Scientist: The target is the ribonuclease VapC from Comamonadaceae, with this sequence: MSVKYLLDTNTLIYAQKRQGQCLPRIAQHPSEGLVWSVVSLQELAFGMGKSAYPERMKAYLEALKHLYALLNFDGACAERAGQLRAQLALQGTPIGPYDLQIAATALVHGLTLVSRNTREFARVPGLLFEDWYE

The starting minibinder is: GDEEKIIKALIELLRILYGEAEAIEDIFNKFLDYLYDYIDEDEGDSDDEDSDEVVELFVEAFMIIIEVYRLRYKVEEIEDEVMEEFQ

Modelled complex:
């Protein structure tokens, strides 16, 4: 089984809220083909700490951990993210720091990034991405 | 002919299965909403043990809703194959 897709933070949020087609589209793929990142876990944990309903997110995070592999942001990802940040800065097209880290993770692992933020990720050379919301 | 009657009966059975899959999806979505509401009402004053049990129930329910969506897609795929082979 090969991993094909990395789900970004907002795609995971849309699936949690059952907004758009994210959850149905996720279900079309075998669990082994989908992964998420510790960068998204960090963002979701931050949102949980600020939420009026933190136990909803806690339960959702446990479900995600049971279903999908969670990728670390290791040294290879960090080096690639630094290189990408420099490249985008020289182009005058910076992206958000967490989006940068997720994009770097996708590039390191040869994955297609699933995100609705297609305008920002179109700036990343060599990144394959899809929007599963529609 | 008799072959056409069999194919039409198969197509009608597939339509019934689609309706049942959709109804099951609706029921489990409502159940998931109920669990969210239950979690919200119990959150502020719950014991750690009760909270862990509700979270475990939510995990099981969420895994079930994933399989319900997968079932719906599988049924649609079978219908498409039948329509192509017998049309």
């Amino acid at each position: 089984m090969s991993v094909k897709y990395l789900l970004d933070t907002n795609t995971l949020i849309y699936a949690q809220k059952r907004q758009g087609q994210c959850l149905p589209r996720i279900a079309q793929h075998p669990s082994e083909g989908l992964v998420w990142s510790v960068v998204s876990l960090q963002e979701l944990a931050f949102g949980m700490g600020k939420s009026a309903y933190p136990e909803r997110m806690k339960a959702y995070l446990e479900a995600l951990k049971h279903l999908y592999a969670l990728l670390n942001f290791d040294g290879a990802c960090a080096e690639r993210a630094g290189q990408l940040r420099a490249q985008l800065a020289l182009q005058g097209t910076p992206i958000g720091p967490y989006d940068l880290q997720i994009a770097a993770t996708a590039l390191v692992h040869g994955l297609t990034l699933v995100s609705r933020n297609t305008r920002e990720f179109a700036r990343v050379p060599g990144l394959l991405f899809e929007d599963w919301y529609e | 002919g008799d072959e056409e009657k069999i194919i039409k009966a198969l197509i009608e059975l597939l339509r019934i299965l689609y309706g049942e899959a959709e109804a099951i999806e609706d029921i489990f979505n409502k159940f998931l909403d109920y669990l969210y509401d239950y979690i919200d009402e119990d959150e502020g004053d719950s014991d750690d043990e009760d909270s862990d049990e509700v979270v475990e129930l939510f995990v099981e329910a969420f895994m079930i809703i994933i399989e319900v969506y997968r079932l719906r897609y599988k049924v649609e795929e079978i219908e498409d194959e039948v329509m192509e082979e017998f049309q």

Colleague: The structures and binding effects discussed here are all computed, and however reasonable they look, none is a measurement.

Scientist: What does Y73D do, in the binder's second helix?

Colleague: It comes out about level in the prediction, so the starting design remains the baseline. Neither version can be placed reliably on the target, which leaves no contacts for comparing the aromatic ring with the acid.

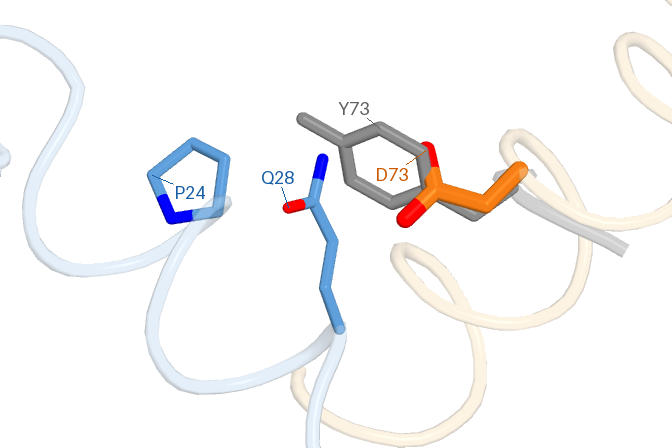
Y73D near target P24 and Q28, with the old side chain in gray, the new one in orange and target residues in blue. The close-ups each come from a single predicted structure, whose polar contacts are dashed; the text follows the consensus of the predictions, so the two can differ.

Scientist: How about E43D, in a binder loop?

Colleague: The prediction is essentially unchanged, and the baseline stays. The replacement shortens the side chain while keeping its negative charge, and D43 finds no consistent partner on the target.

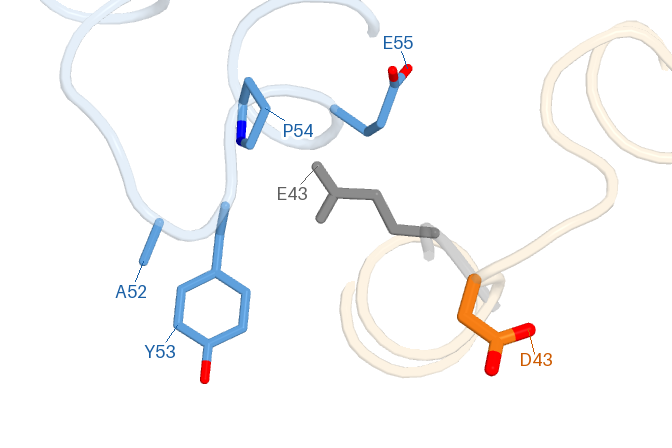
E43D with target A52, Y53, P54 and E55.

Scientist: And Y69M, in the second helix?

Colleague: That mutant comes out ahead in the prediction and becomes the baseline. With tyrosine the binder has no dependable placement, whereas M69 rests against target P24 and A27. A flexible, nonpolar methionine may fit these small hydrophobic side chains more easily than a rigid ring does.

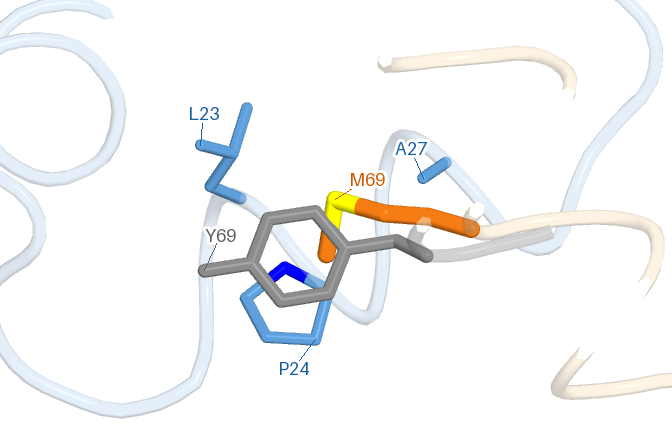
Y69M with target L23, P24 and A27.

Scientist: What happens with R15P and R70H together?

Colleague: They fall far behind in the prediction, and neither is kept. In the baseline, binder R15 has no regular target contact, while R70 lies against target A27 and Q28. The mutant's placement becomes uncertain. Proline could disrupt the first helix, and histidine lacks arginine's reach, but the pair doesn't reveal which matters more.

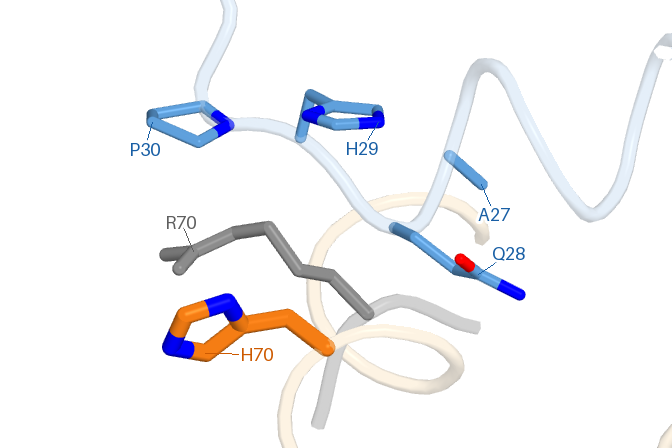
R70H with target A27, Q28, H29 and P30, the mutant overlaid on the earlier design's pose.

Scientist: What if binder position 69 takes glutamine, M69Q?

Colleague: The prediction puts it behind, so methionine stays. M69 covers target P24 and A27, but with Q69 there is no trustworthy bound arrangement. Glutamine is similarly long and flexible, which suggests that this patch also needs a nonpolar side chain.

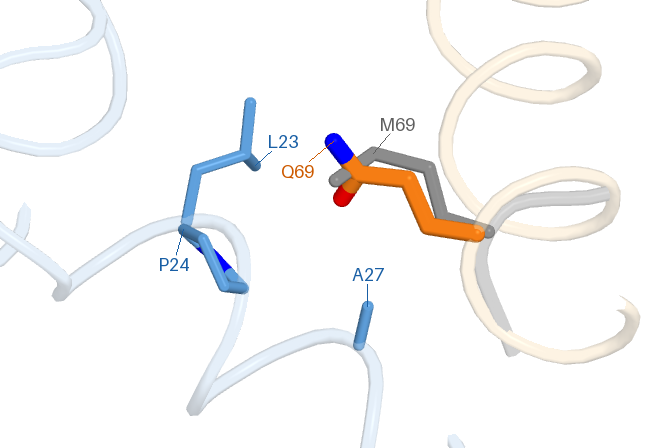
M69Q with target L23, P24 and A27.

Scientist: How do F62P and M63Q fare as a pair?

Colleague: Far behind the baseline in the prediction, and both are dropped. Binder F62 sits against target Y60, A63 and L67, and binder M63 also meets that leucine. The mutant no longer docks convincingly. It probably suffers from losing hydrophobic surface, from proline distorting the second helix, or from both.

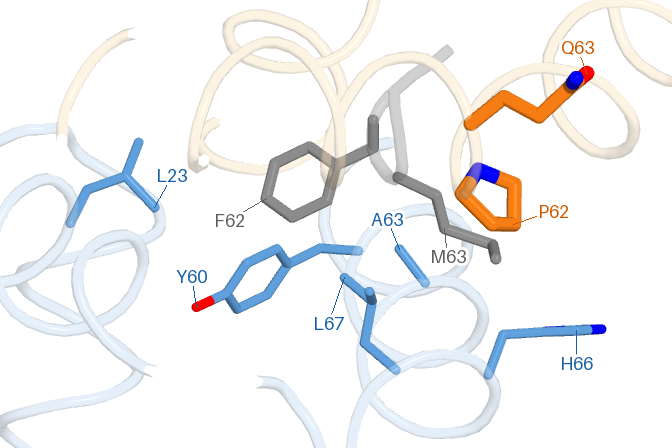
F62P and M63Q with target L23, Y60, A63, H66 and L67, the mutant overlaid on the earlier design's pose.

Scientist: What about I66F, along the same helix?

Colleague: It comes out behind in the prediction, so isoleucine is retained. Binder I66 only grazes target L23, A27, L67 and Y68, and with phenylalanine the binding position is unclear. Light contact need not mean spare room, and the ring may be too bulky or the wrong shape.

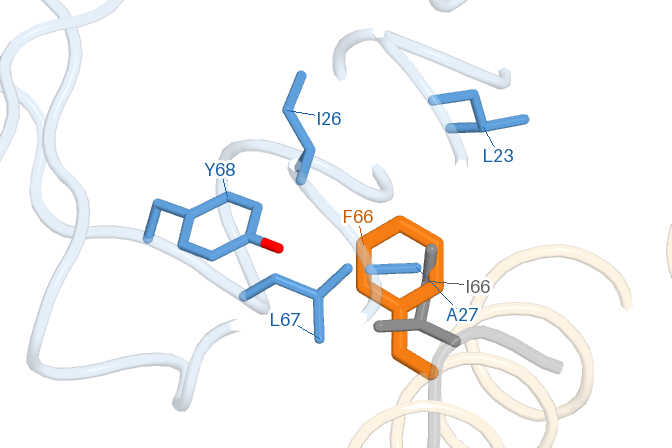
I66F with target L23, I26, A27, L67 and Y68.

Scientist: And F28Q, in the binder's first helix?

Colleague: The two designs are roughly tied in the prediction, and the baseline is unchanged. Neither side chain engages the target consistently, which may be why such a different chemistry matters so little.

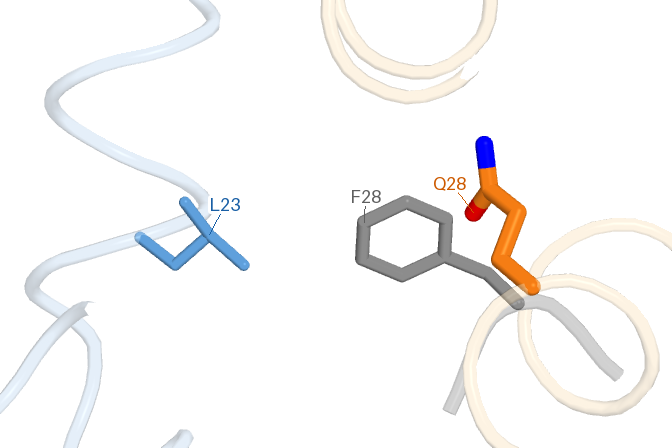
F28Q with target L23.

Scientist: What does V59A do in the second helix?

Colleague: This mutant lands behind in the prediction and is set aside. Binder V59 touches target E62, A63 and H66, and with alanine the placement turns unreliable. In this baseline, valine's extra carbons may help hold the helix against the target.

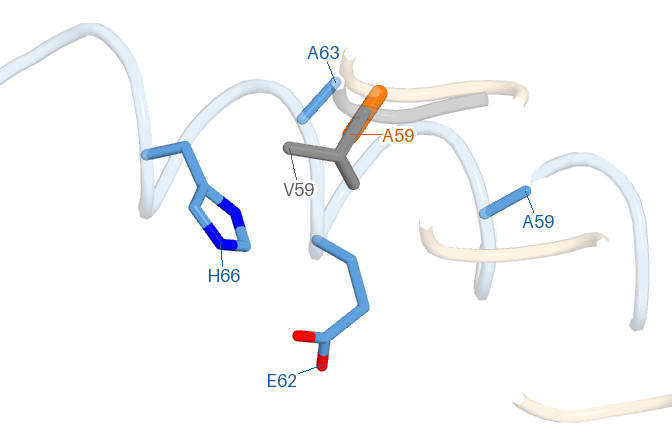
V59A with target A59, E62, A63 and H66.

Scientist: Suppose E25Q is combined with R70M?

Colleague: The combination is far behind in the prediction, so the baseline stands. Binder E25 just brushes target P24, R70 leans on target A27 and Q28, and the mutant has no clear way of docking. Methionine keeps much of arginine's length without its charged tip, but E25Q also removes a charge, so the cause is unresolved.

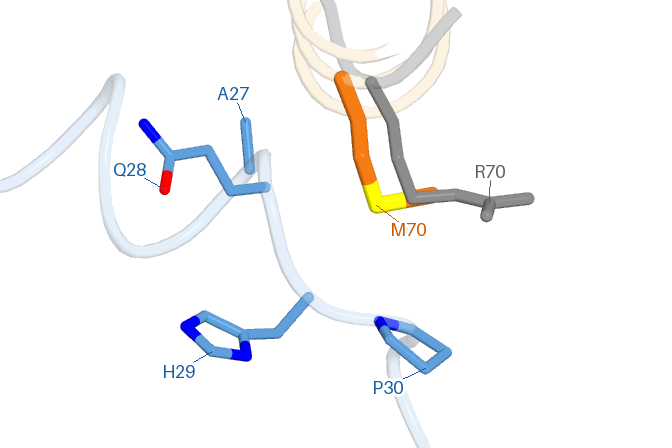
R70M with target A27, Q28, H29 and P30, the mutant overlaid on the earlier design's pose.

Scientist: What comes of F58W with F62Y?

Colleague: They come out ahead in the prediction, and both enter the baseline. Binder F58 touches only target A59, while the larger W58 also reaches target Y60. Binder Y62 keeps phenylalanine's contacts with target Y60 and L67, meets L23 in place of A63, and hydrogen-bonds to the backbone of A15. Both rings stay suited to a hydrophobic surface, with a hydroxyl added as a possible anchor, though neither replacement can take sole credit.

Elsewhere, binder I66 settles against target L23, binder R70 hydrogen-bonds to target S31, and binder Y73 meets target P24. Binder D40 loses its packing with target R56, as does binder V59 with target H66.

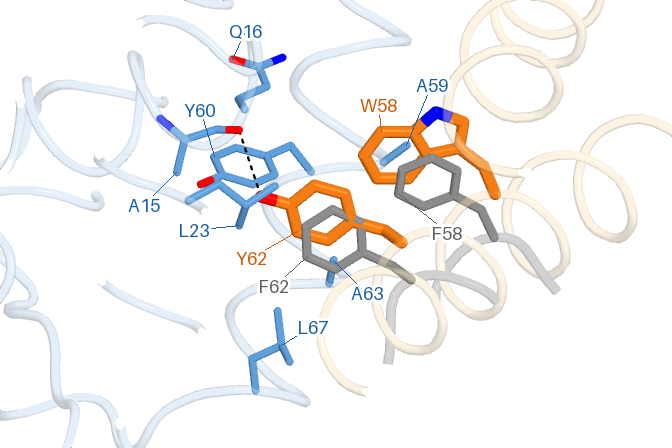
F58W and F62Y with target A15, Q16, L23, A59, Y60, A63 and L67.

Scientist: How about I39L and E56S, one in each helix?

Colleague: The prediction places this mutant ahead, making it the baseline. Binder L39 lies against target E55 just as isoleucine does, and binder position 56 has no lasting contact either way. The gains appear nearby: binder Y36 hydrogen-bonds to the backbone of target R56, and binder D52 forms a salt bridge with target K58. A small shift in the helices could be responsible, but the contacts don't show which replacement causes it.

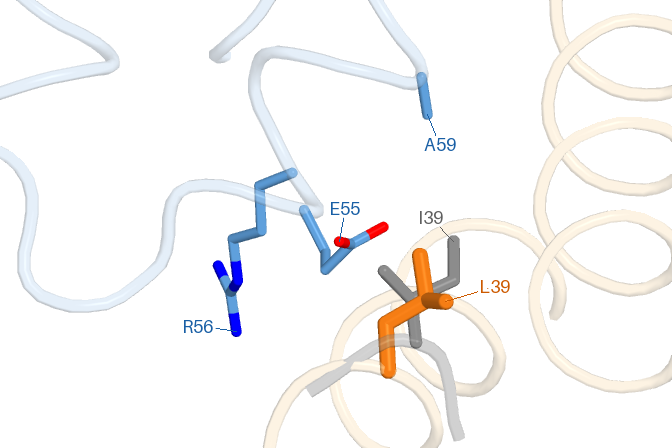
I39L with target E55, R56 and A59.

Scientist: What does V59A do on this baseline?

Colleague: Here it comes out ahead in the prediction and is carried forward. Alanine keeps valine's contacts with target E62 and A63, and binder V55 now reaches target K58. Valine has already lost its contact with target H66, so its bulk may no longer be useful, and a smaller residue may let the helix sit closer. The same replacement can have opposite effects once its surroundings change.

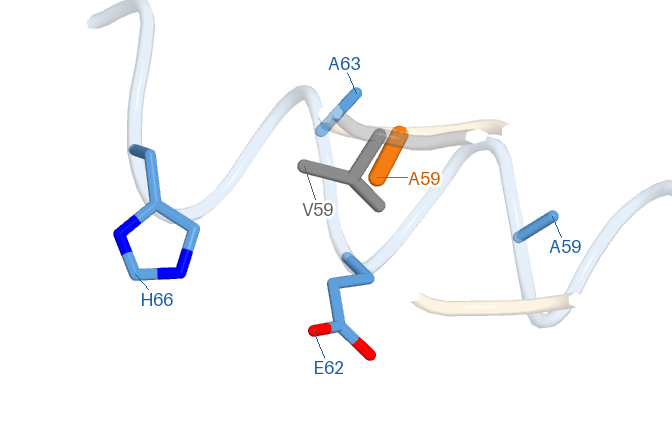
V59A with target A59, E62, A63 and H66.

Scientist: And L32M together with R70L?

Colleague: That pair trails far behind in the prediction and is discarded. Binder L32 lies along target R18. Binder R70 rests on target A27 and P30 and hydrogen-bonds to S31 and the backbone of H29. The mutant has no credible placement. Leucine cannot make those side-chain hydrogen bonds, a likely cost, although L32M may contribute.

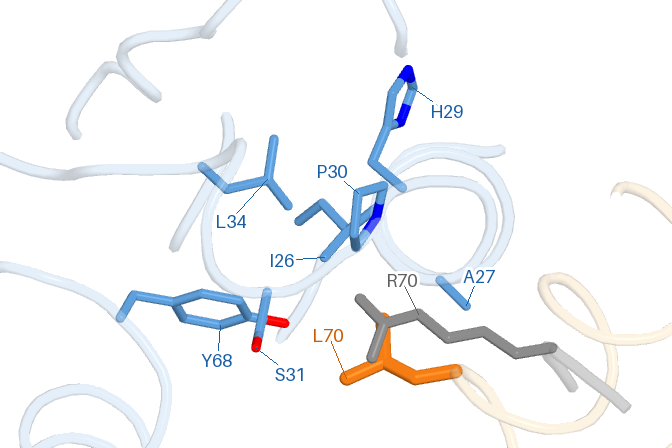
R70L with target I26, A27, H29, P30, S31, L34 and Y68.

Scientist: What about L57Q, in the second helix?

Colleague: It comes out far behind in the prediction, so leucine stays. Neither residue holds a contact with the target, yet the interface rearranges. Target R18 loses its hydrogen bond to binder N29, its packing with L32 and its salt bridge with D33, and meets binder Y36 instead. Target R56 gains a hydrogen bond to the backbone of binder L39 and a salt bridge with binder E43. Perhaps L57 supports the packing between the binder's helices, and a polar residue shifts them.

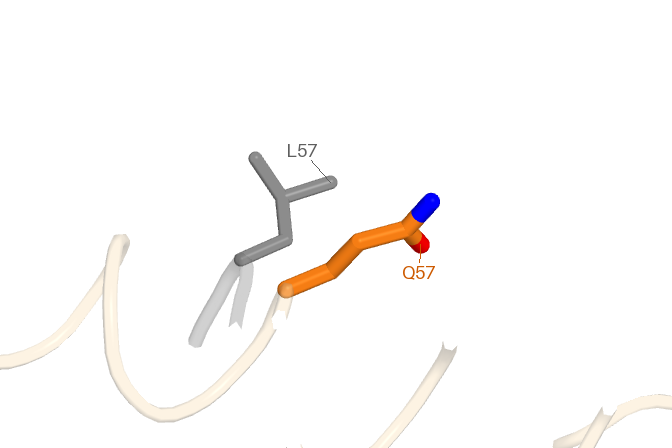
L57Q, with no target residue near enough to be drawn.

Scientist: How does L39A fare, in the first helix?

Colleague: The prediction leaves it far behind, and the baseline keeps L39. Leucine sits against target E55, which alanine hardly reaches, and binder R70 loses its distant contact with target P30. Since isoleucine also makes the E55 contact, a sizeable hydrophobic side chain seems to help seat the binder.

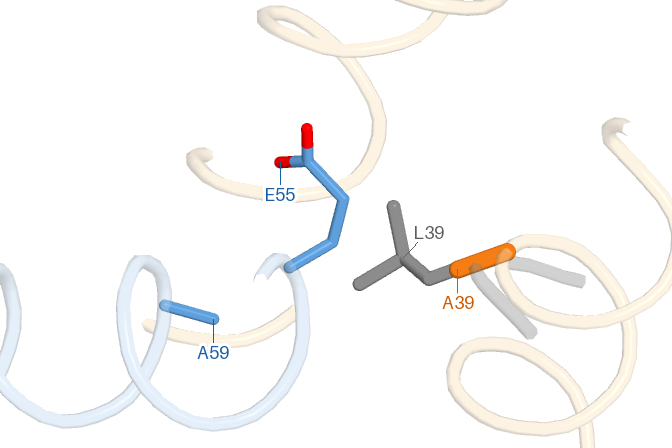
L39A with target E55 and A59.

Scientist: And G1S, at the binder's N-terminus?

Colleague: It is about even in the prediction and is not adopted. Neither glycine nor serine makes a persistent target contact from this loop.

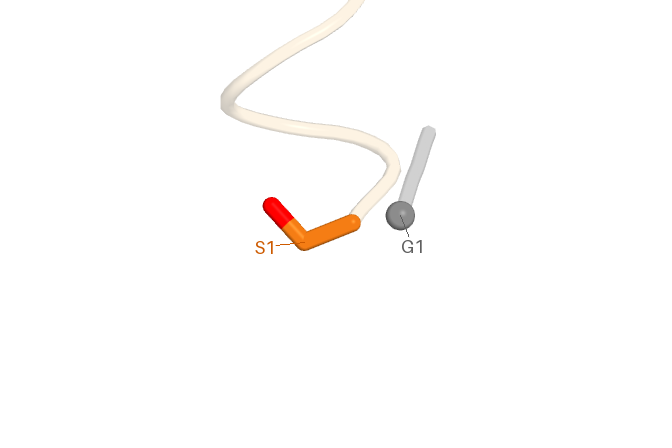
G1S, with no target residue within drawing range.

Scientist: Which design is best overall?

Colleague: The one carrying I39L, E56S, F58W, V59A, F62Y and Y69M. It is far ahead of the start in the prediction, with a confidently modelled interface. Its sequence is: GDEEKIIKALIELLRILYGEAEAIEDIFNKFLDYLYDYLDEDEGDSDDEDSDEVVSLWAEAYMIIIEVMRLRYKVEEIEDEVMEEFQ

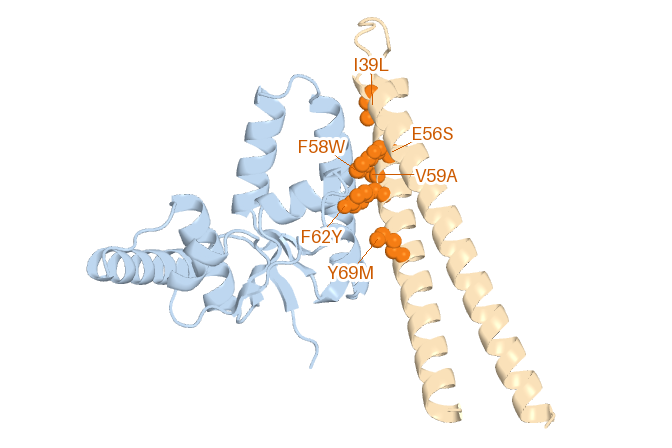
The whole final complex, with the target in pale blue, the binder in pale orange and side chains that differ from the start as orange spheres.

Scientist: So what does this target want from a binder?

Colleague: The predictions favor a largely hydrophobic face on the second helix. Binder W58 and Y62 supply aromatic rings around target Y60, with the tyrosine also bonding to the backbone of A15. Binder M63 and I66 cover target L67, and M69 and Y73 lie over target P24 and A27. Flexible, nonpolar methionine is preferred at binder position 69, and alanine suits position 59 once the other retained replacements are present.

Polar contacts border that face. Binder N29 and D33 engage target R18, binder Y36, D37 and D40 engage target R56, and binder D52 pairs with target K58, so acids face the target's basic residues. Binder L39 provides bulk against target E55, while R70 offers a long hydrogen-bond donor to target H29 and S31.

The predictions disfavor glutamine at binder positions 57 and 69, phenylalanine at 66 and alanine at 39. They also argue against helical prolines and against replacing R70, though that evidence comes only from paired replacements.